# Reshaping a minibinder for a type II secretion system protein

The surface this binder covers is mostly helical, running from a greasy stretch of alanine, leucine, methionine and valine into a mix of charged and aromatic side chains, with a polar loop nearby. It belongs to a type II secretion system protein from Betaproteobacteria.

Target sequence: MLALIAAMGMVLATAGEVWHLAQQREKELELLFVGHQFRRAIAQYYEHAPDPNRRYPTSLDALLKDPRYPSTQRYLRRIYADPVGGGKEWGLVKGPAGEIYGVHSLSEEEPVKKSNFSVVDKNFEGKTKYSEWVFVHIPKPSPAR

The 63-residue binder meets it with two helices and their connecting loop.

Starting binder: QIIHALLRIQSLLQELQQLLKNEEDDDDEEGRRRRRRRRRRIIQEYFRKIQEGMMEVIEIAAQ

Predicted starting complex, target first:
């Protein structure tokens, strides 16, 4: 009786762990996709500046319709929710004037993916929290004028 | 007999757990879709085998 109860308990516990892991891998894959969309949209906003003083957006809504142009300039189809954090809020990487350089998840959960990141995400290797996966645009240096 | 069936189920679950932990990820959209389909097929195959094992346990217990 005790051996049967112990075996059933181990099976149930392992099944729960597998289910959580499968869900976490799916959410994590979606997080990487969505984060890349935000990074790309922020980069496009920065590069599409109407003047030589390239600036980052001051709100995520500027990625949906660039207020610097009278015509609709859209860099992002919608404001994606954080698939791992479960909410619509993102951590924002802001500068002193409210410039948004990038986004990150607010989740403090540990990522399952530890390695085999792309070159763009190479610094995500070894991070212990999803909030440390920061999707930030780093501009290429411009030649001096 | 029941214990042996449960231990086989446990072994299958541990194999699936390792496959999910060691899964290779691609960054491009084509690889992402391919990986997602492969993951779904693997999970479905393992749970089919686990479901068969659970039916054996139920049949033995119903005797």
């Amino acid at each position: 009786m005790l051996a049967l109860i112990a075996a059933m308990g181990m099976v149930l516990a392992t099944a729960g762990e597998v289910w959580h892991l499968a869900q976490q891998r799916e959410k994590e894959l979606e997080l990487l996709f969505v984060g890349h969309q935000f990074r790309r949209a922020i980069a496009q906003y920065y590069e599409h500046a109407p003047d030589p003083n390239r600036r980052y957006p001051t709100s995520l809504d500027a990625l949906l319709k660039d207020p610097r142009y009278p015509s609709t300039q859209r860099y992002l189809r919608r404001i994606y929710a954080d698939p791992v954090g479960g909410g619509k809020e993102w951590g924002l990487v802001k500068g002193p004037a409210g410039e948004i350089y990038g986004v990150h998840s607010l989740s403090e959960e540990e990522p399952v993916k530890k390695s085999n990141f792309s070159v763009v995400d190479k610094n995500f290797e070894g991070k212990t929290k999803y909030s440390e996966w920061v999707f930030v645009h780093i501009p290429k240096p411009s030649p001096a004028r | 007999q029941i214990i042996h069936a449960l231990l086989r189920i446990q072994s299958l679950l541990q194999e699936l757990q390792q496959l999910l932990k060691n899964e290779e990820d691609d960054d491009d959209e084509e690889g992402r879709r391919r990986r997602r389909r492969r993951r779904r097929r693997i999970i479905q195959e393992y749970f089919r085998k686990i479901q068969e094992g659970m039916m054996e346990v139920i049949e033995i217990a119903a005797q």

Every structure and shift in binding described here is a computational prediction, not an observation. Each step modifies the reference, meaning the best design so far. Target residues are always labelled as such; all others are the binder's.

## Step 1: Q17K

Problem: Does Q17K, in the first helix, favour or disfavour binding?

Solution: It favours predicted binding. Glutamine rests against target L21, whereas lysine forms a salt bridge with target E17. That pairing of opposite charges probably explains the gain, and K17 joins the reference.

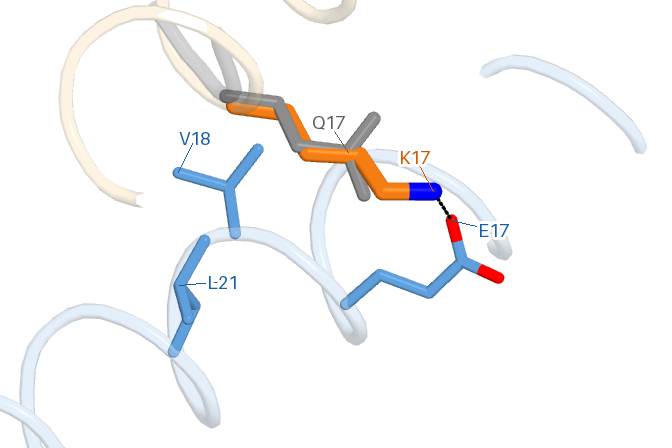
Q17K beside target E17, V18 and L21, with the old side chain gray, the new one orange and target residues blue. Each close-up shows one of several predicted models, with close polar atoms joined by dashes; a bond that most other predictions lack is treated as absent in the text.

## Step 2: L6E

Problem: How does L6E, in the first helix, affect binding strength?

Solution: Predicted strength is about the same, so the reference stands. Leucine touches target A7, M8 and V11; glutamate keeps only the alanine, and the binder shifts. The contacts do not explain why this costs so little.

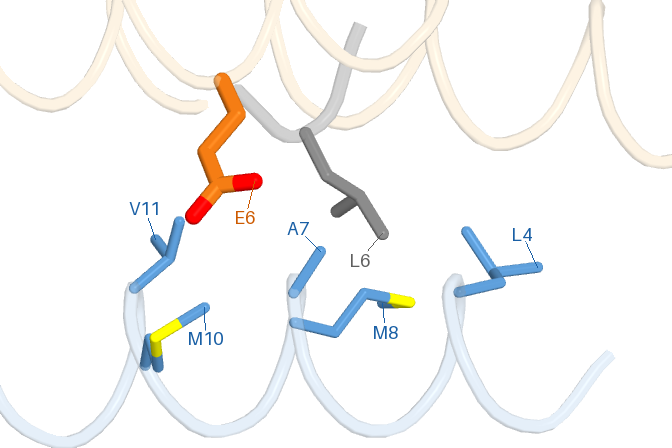
L6E among target A7, M8 and V11.

## Step 3: L16T

Problem: True or false: with L16T in the first helix, the design binds less well than the reference?

Solution: True, as modelled, and L16 stays. Both side chains meet target V18, but the binder moves and loses its contacts with target A3 and L4. Threonine, smaller and less comfortable in a helix, may seat this one poorly.

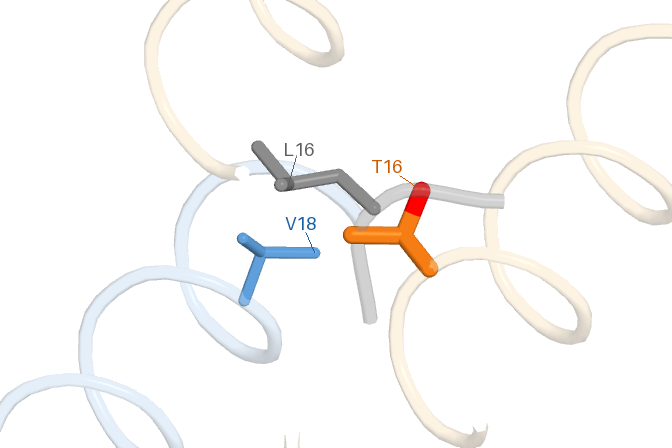
L16T next to target V18.

## Step 4: L7F

Problem: Does L7F, in the first helix, help or hinder binding?

Solution: Neither, by prediction. Leucine only grazes target M10, while the larger phenylalanine lies against it. The added contact brings no clear benefit, and the change is dropped.

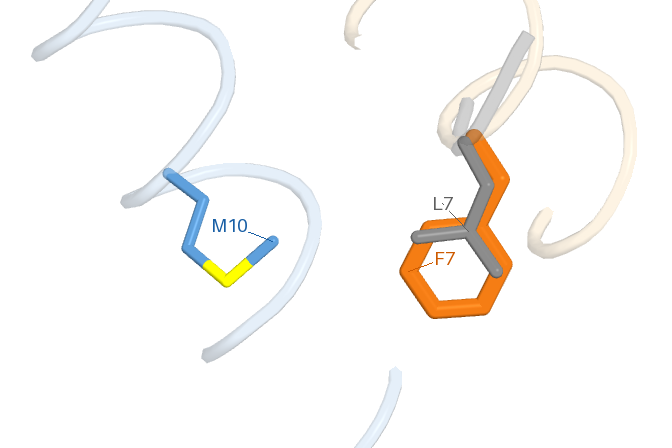
L7F beside target M10.

## Step 5: R32Y

Problem: What does R32Y, in the second helix, do to binding strength?

Solution: Predicted strength increases, and Y32 is carried forward. Arginine's salt bridge to target E30 gives way to a ring lying against target E30 and F33, which may suit this partly aromatic patch better. The binder also shifts, letting its R40 pair with target E26.

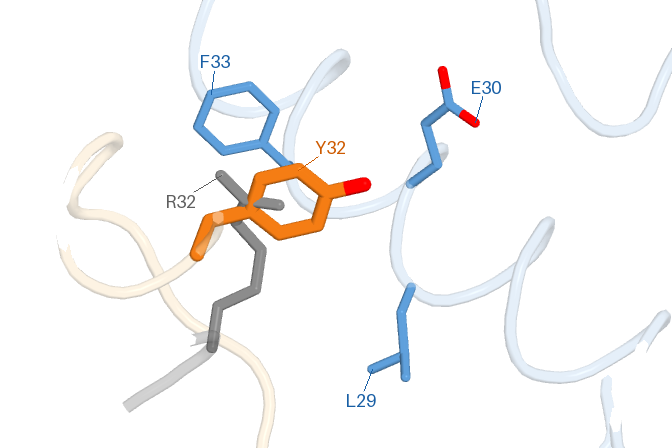
R32Y with target L29, E30 and F33.

## Step 6: Q10L, Y32I and R36Y

Problem: True or false: Q10L, Y32I and R36Y, spread over both helices, weaken binding?

Solution: True, in the prediction, so none is kept. L10 adds nonpolar contacts but cannot make glutamine's hydrogen bond to target T14. I32 trades target E30 for target L29 and L32, and Y36 settles against target E26, which loses its salt bridge to binder R39. The polar losses may matter, but no single change can be blamed.

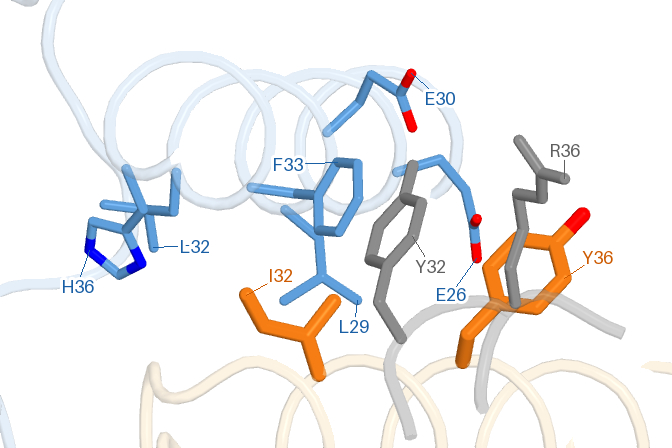
Y32I and R36Y near target E26, L29, E30, L32 and F33.

## Step 7: E24T

Problem: Is the loop change E24T favourable or unfavourable?

Solution: It is neither for predicted binding, and the reference holds. Glutamate only brushes target L29 and threonine finds no lasting partner, so there seems little to lose.

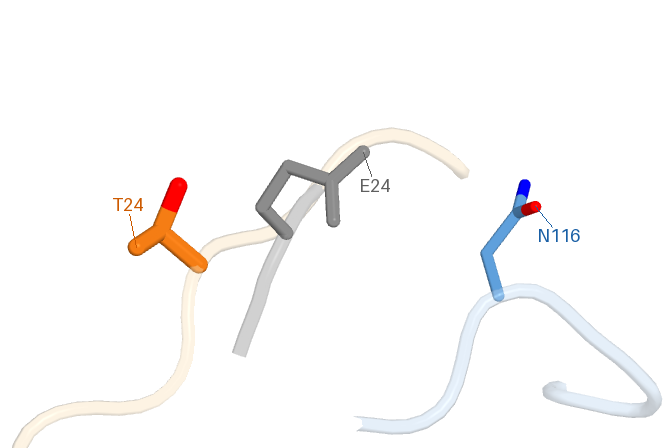
E24T near target N116.

## Step 8: I9P, Q10D and K17A

Problem: How does binding respond to I9P, Q10D and K17A in the first helix?

Solution: Predicted strength falls sharply, and the set is discarded. All three positions let go, giving up the contact with target V11, the hydrogen bond to target T14 and the salt bridge to target E17. Proline may also distort the helix.

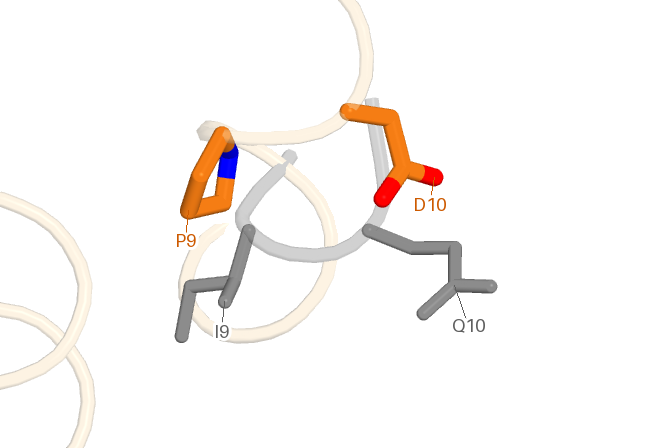
Q10D and I9P, with the old binder overlaid on the new pose and no target residue near enough to draw.

## Step 9: I3L, D25E and Y32G

Problem: True or false: with I3L, D25E and Y32G, binding falls short of the reference?

Solution: True, as computed, and the reference stays. L3 reaches target A3, but the loop's E25 leaves target L32, and glycine loses the ring's contacts with target E30 and F33 as the binder shifts. The missing ring is a plausible cause, though it is not tested alone.

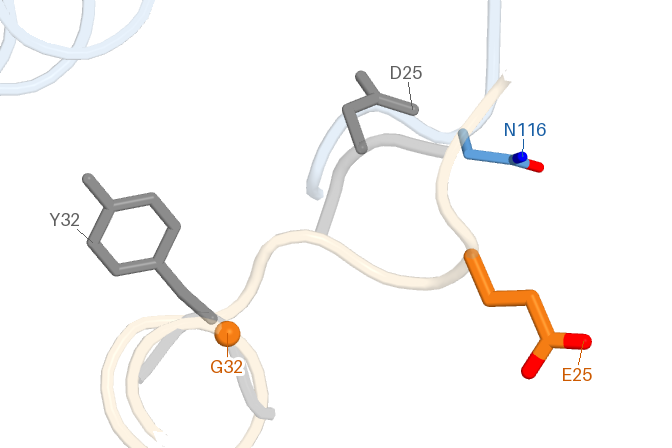
D25E and Y32G with target N116, the old binder overlaid on the new pose.

## Step 10: F47S

Problem: Does F47S, in the second helix, favour or disfavour binding?

Solution: It disfavours predicted binding, so F47 remains. Phenylalanine covers target V18 and W19, while serine makes no stable contact. This hydrophobic patch appears to need a bulkier, greasier partner.

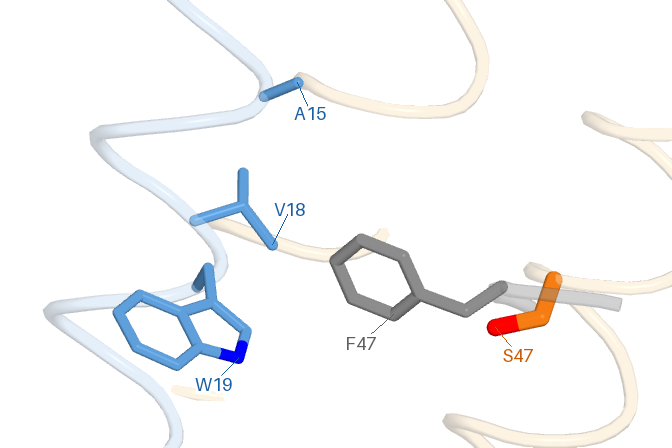
F47S facing target A15, V18 and W19.

## Step 11: D27S, E29M and R40S

Problem: What is the impact of D27S and E29M in the loop, plus R40S in the second helix?

Solution: Modelled binding becomes much weaker, and none is kept. S27 still hydrogen-bonds to target H36 and exchanges target Q37 for target S118, while M29 stays against target F33. S40 loses the salt bridge to target E26. Removing three charges together leaves the cause uncertain.

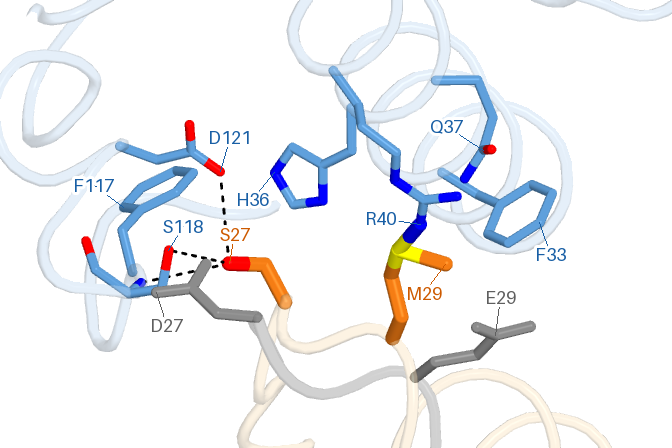
D27S and E29M near target F33, H36, Q37 and S118.

## Step 12: R36Y

Problem: True or false: R36Y alone weakens binding?

Solution: True, by prediction, so R36 stays. Either side chain merely skims target E26, leaving no clear explanation in the contacts. The result does suggest that this change contributes to the decline in step 6.

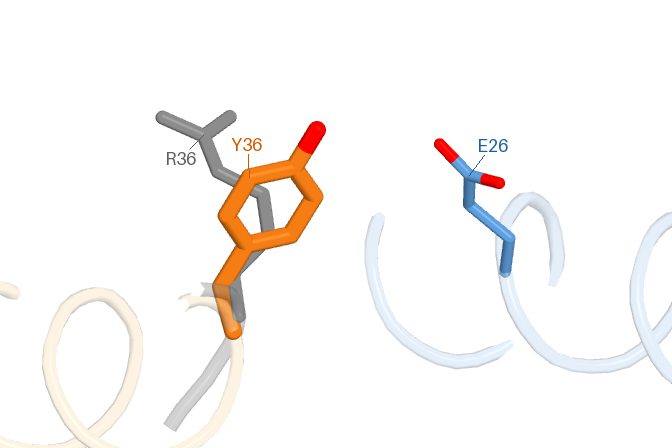
R36Y beside target E26.

## Step 13: E23M

Problem: Does E23M, in the loop, help or hinder binding?

Solution: Neither, as modelled, and it is set aside. Both residues touch target L29 and make a backbone hydrogen bond to target R25, an interaction that probably cares little about the side chain.

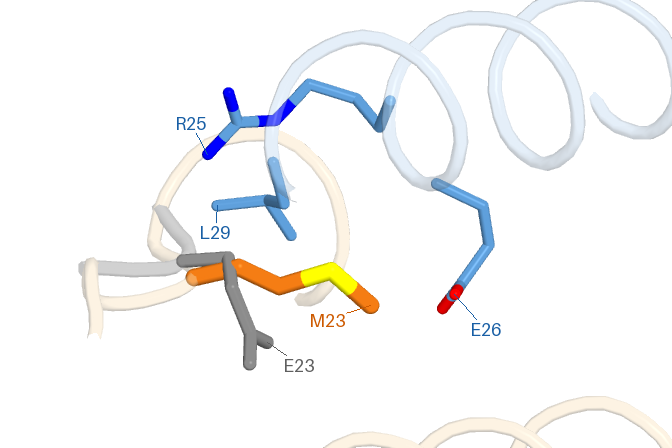
E23M with target R25, E26 and L29.

## Step 14: E24D

Problem: How does E24D, in the loop, affect binding strength?

Solution: Predicted strength increases, and D24 enters the reference. Where glutamate hardly meets the target, aspartate gains a hydrogen bond to target S115 and a backbone one to target N116. Since neither glutamate nor threonine does this, a short acidic side chain seems to fit best.

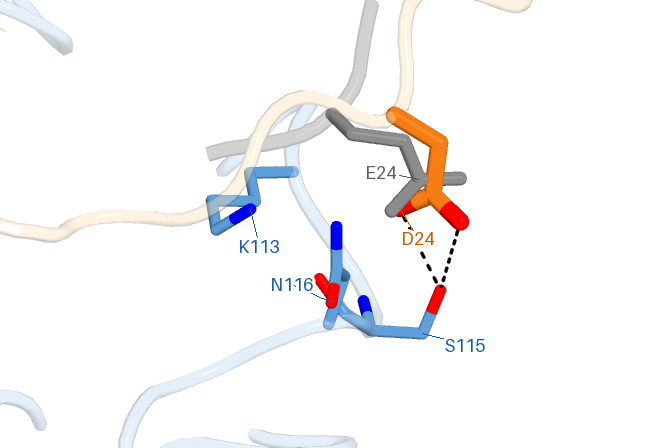
E24D near target K113, S115 and N116, the old binder overlaid on the new pose.

## Step 15: L7M

Problem: True or false: L7M leaves the design binding less well?

Solution: False; it is expected to bind about as well, and L7 stays. Methionine loses leucine's faint contact with target M10. Together with L7F, this suggests a peripheral position.

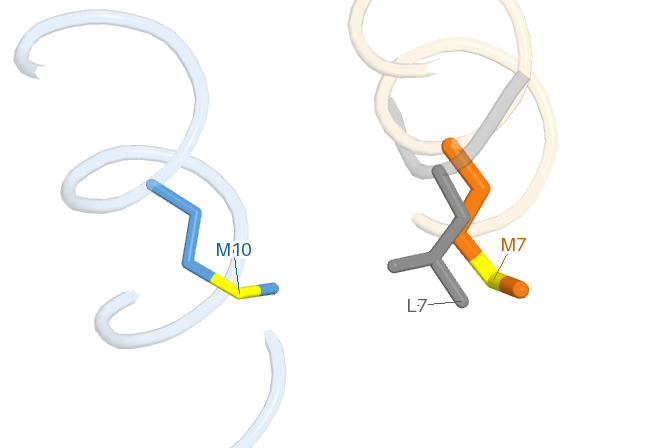
L7M near target M10.

## Step 16: I2T, E29D and R35S

Problem: Do I2T, E29D and R35S together favour or disfavour binding?

Solution: They disfavour predicted binding and are dropped. T2 still touches target L4, D29 retains target F33, Q37 and R40, and S35 moves against target L29. The cost may lie elsewhere: L13 leaves target V18, and binder R40 loses its salt bridge to target E26.

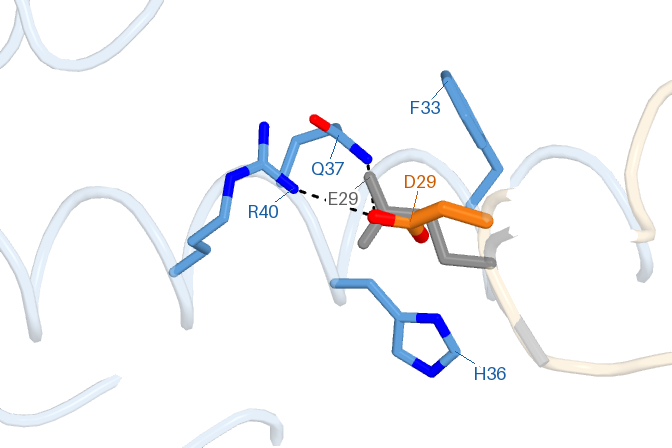
E29D among target F33, H36, Q37 and R40.

## Step 17: E23M, E29P and R39L

Problem: What happens with E23M and E29P in the loop, plus R39L in the second helix?

Solution: Predicted binding strengthens, and all three are adopted. M23 keeps the backbone bond to target R25. P29 gives up polar links to target Q37 and R40 but nestles against target F33 and H36. L39 lies against target R25 and E26, removing a positive charge from beside that arginine. Less repulsion and a stiffer loop could both help, though neither is isolated.

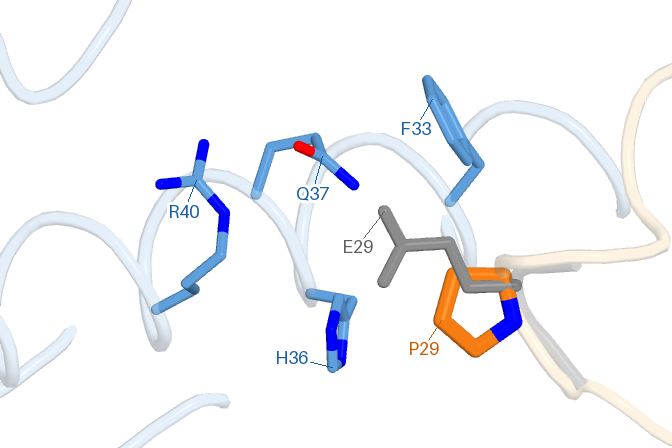
E29P among target F33, H36, Q37 and R40.

## Step 18: Y32R

Problem: True or false: restoring the original arginine with Y32R weakens binding?

Solution: True, and the predicted loss is large, so Y32 stays. Tyrosine contacts target L29, E30 and F33; arginine regains the salt bridge to target E30 but loses the leucine. As in step 5, the ring appears worth more than the charge pair.

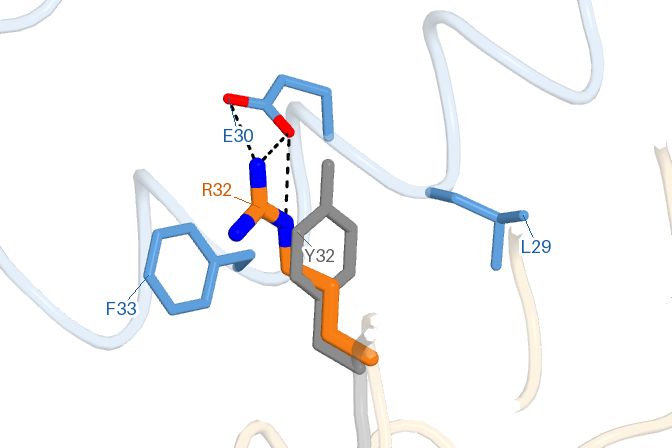
Y32R with target L29, E30 and F33.

## What this target wants

The best design comes from step 17 and carries Q17K, E23M, E24D, E29P, R32Y and R39L. It is predicted to bind far better than the start, with a confidently modelled interface.

Final binder: QIIHALLRIQSLLQELKQLLKNMDDDDDPEGYRRRRRRLRRIIQEYFRKIQEGMMEVIEIAAQ

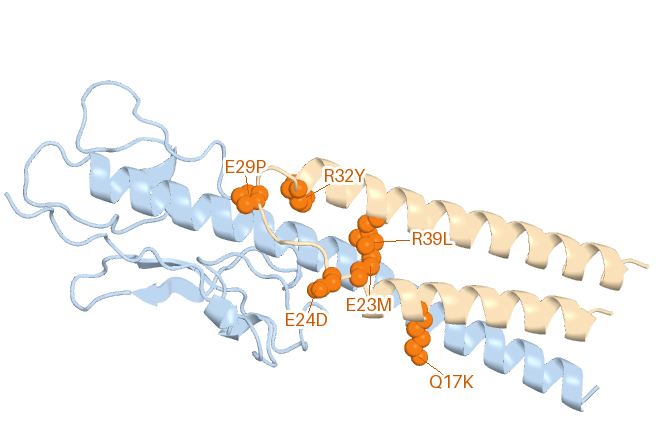
The final complex, with the target pale blue, the binder pale orange and side chains that differ from the start as orange spheres.

Along the first helix, the predictions favour leucine at 16 against target V18 and lysine at 17 opposite target E17. L13 and L20 add hydrophobic contact and Q10 hydrogen-bonds to target T14, while positions 6 and 7 tolerate the changes tried.

In the loop, they favour aspartate at 24 for target S115 and N116. In the second helix, they favour aromatic rings at 32, against target F33, and at 47, against target W19. Proline at 29 and leucine at 39 are supported only as a group with M23.

The predictions argue against threonine at 16, arginine at 32, tyrosine at 36 and serine at 47. They also disfavour combining a proline in the first helix with the loss of its polar contacts.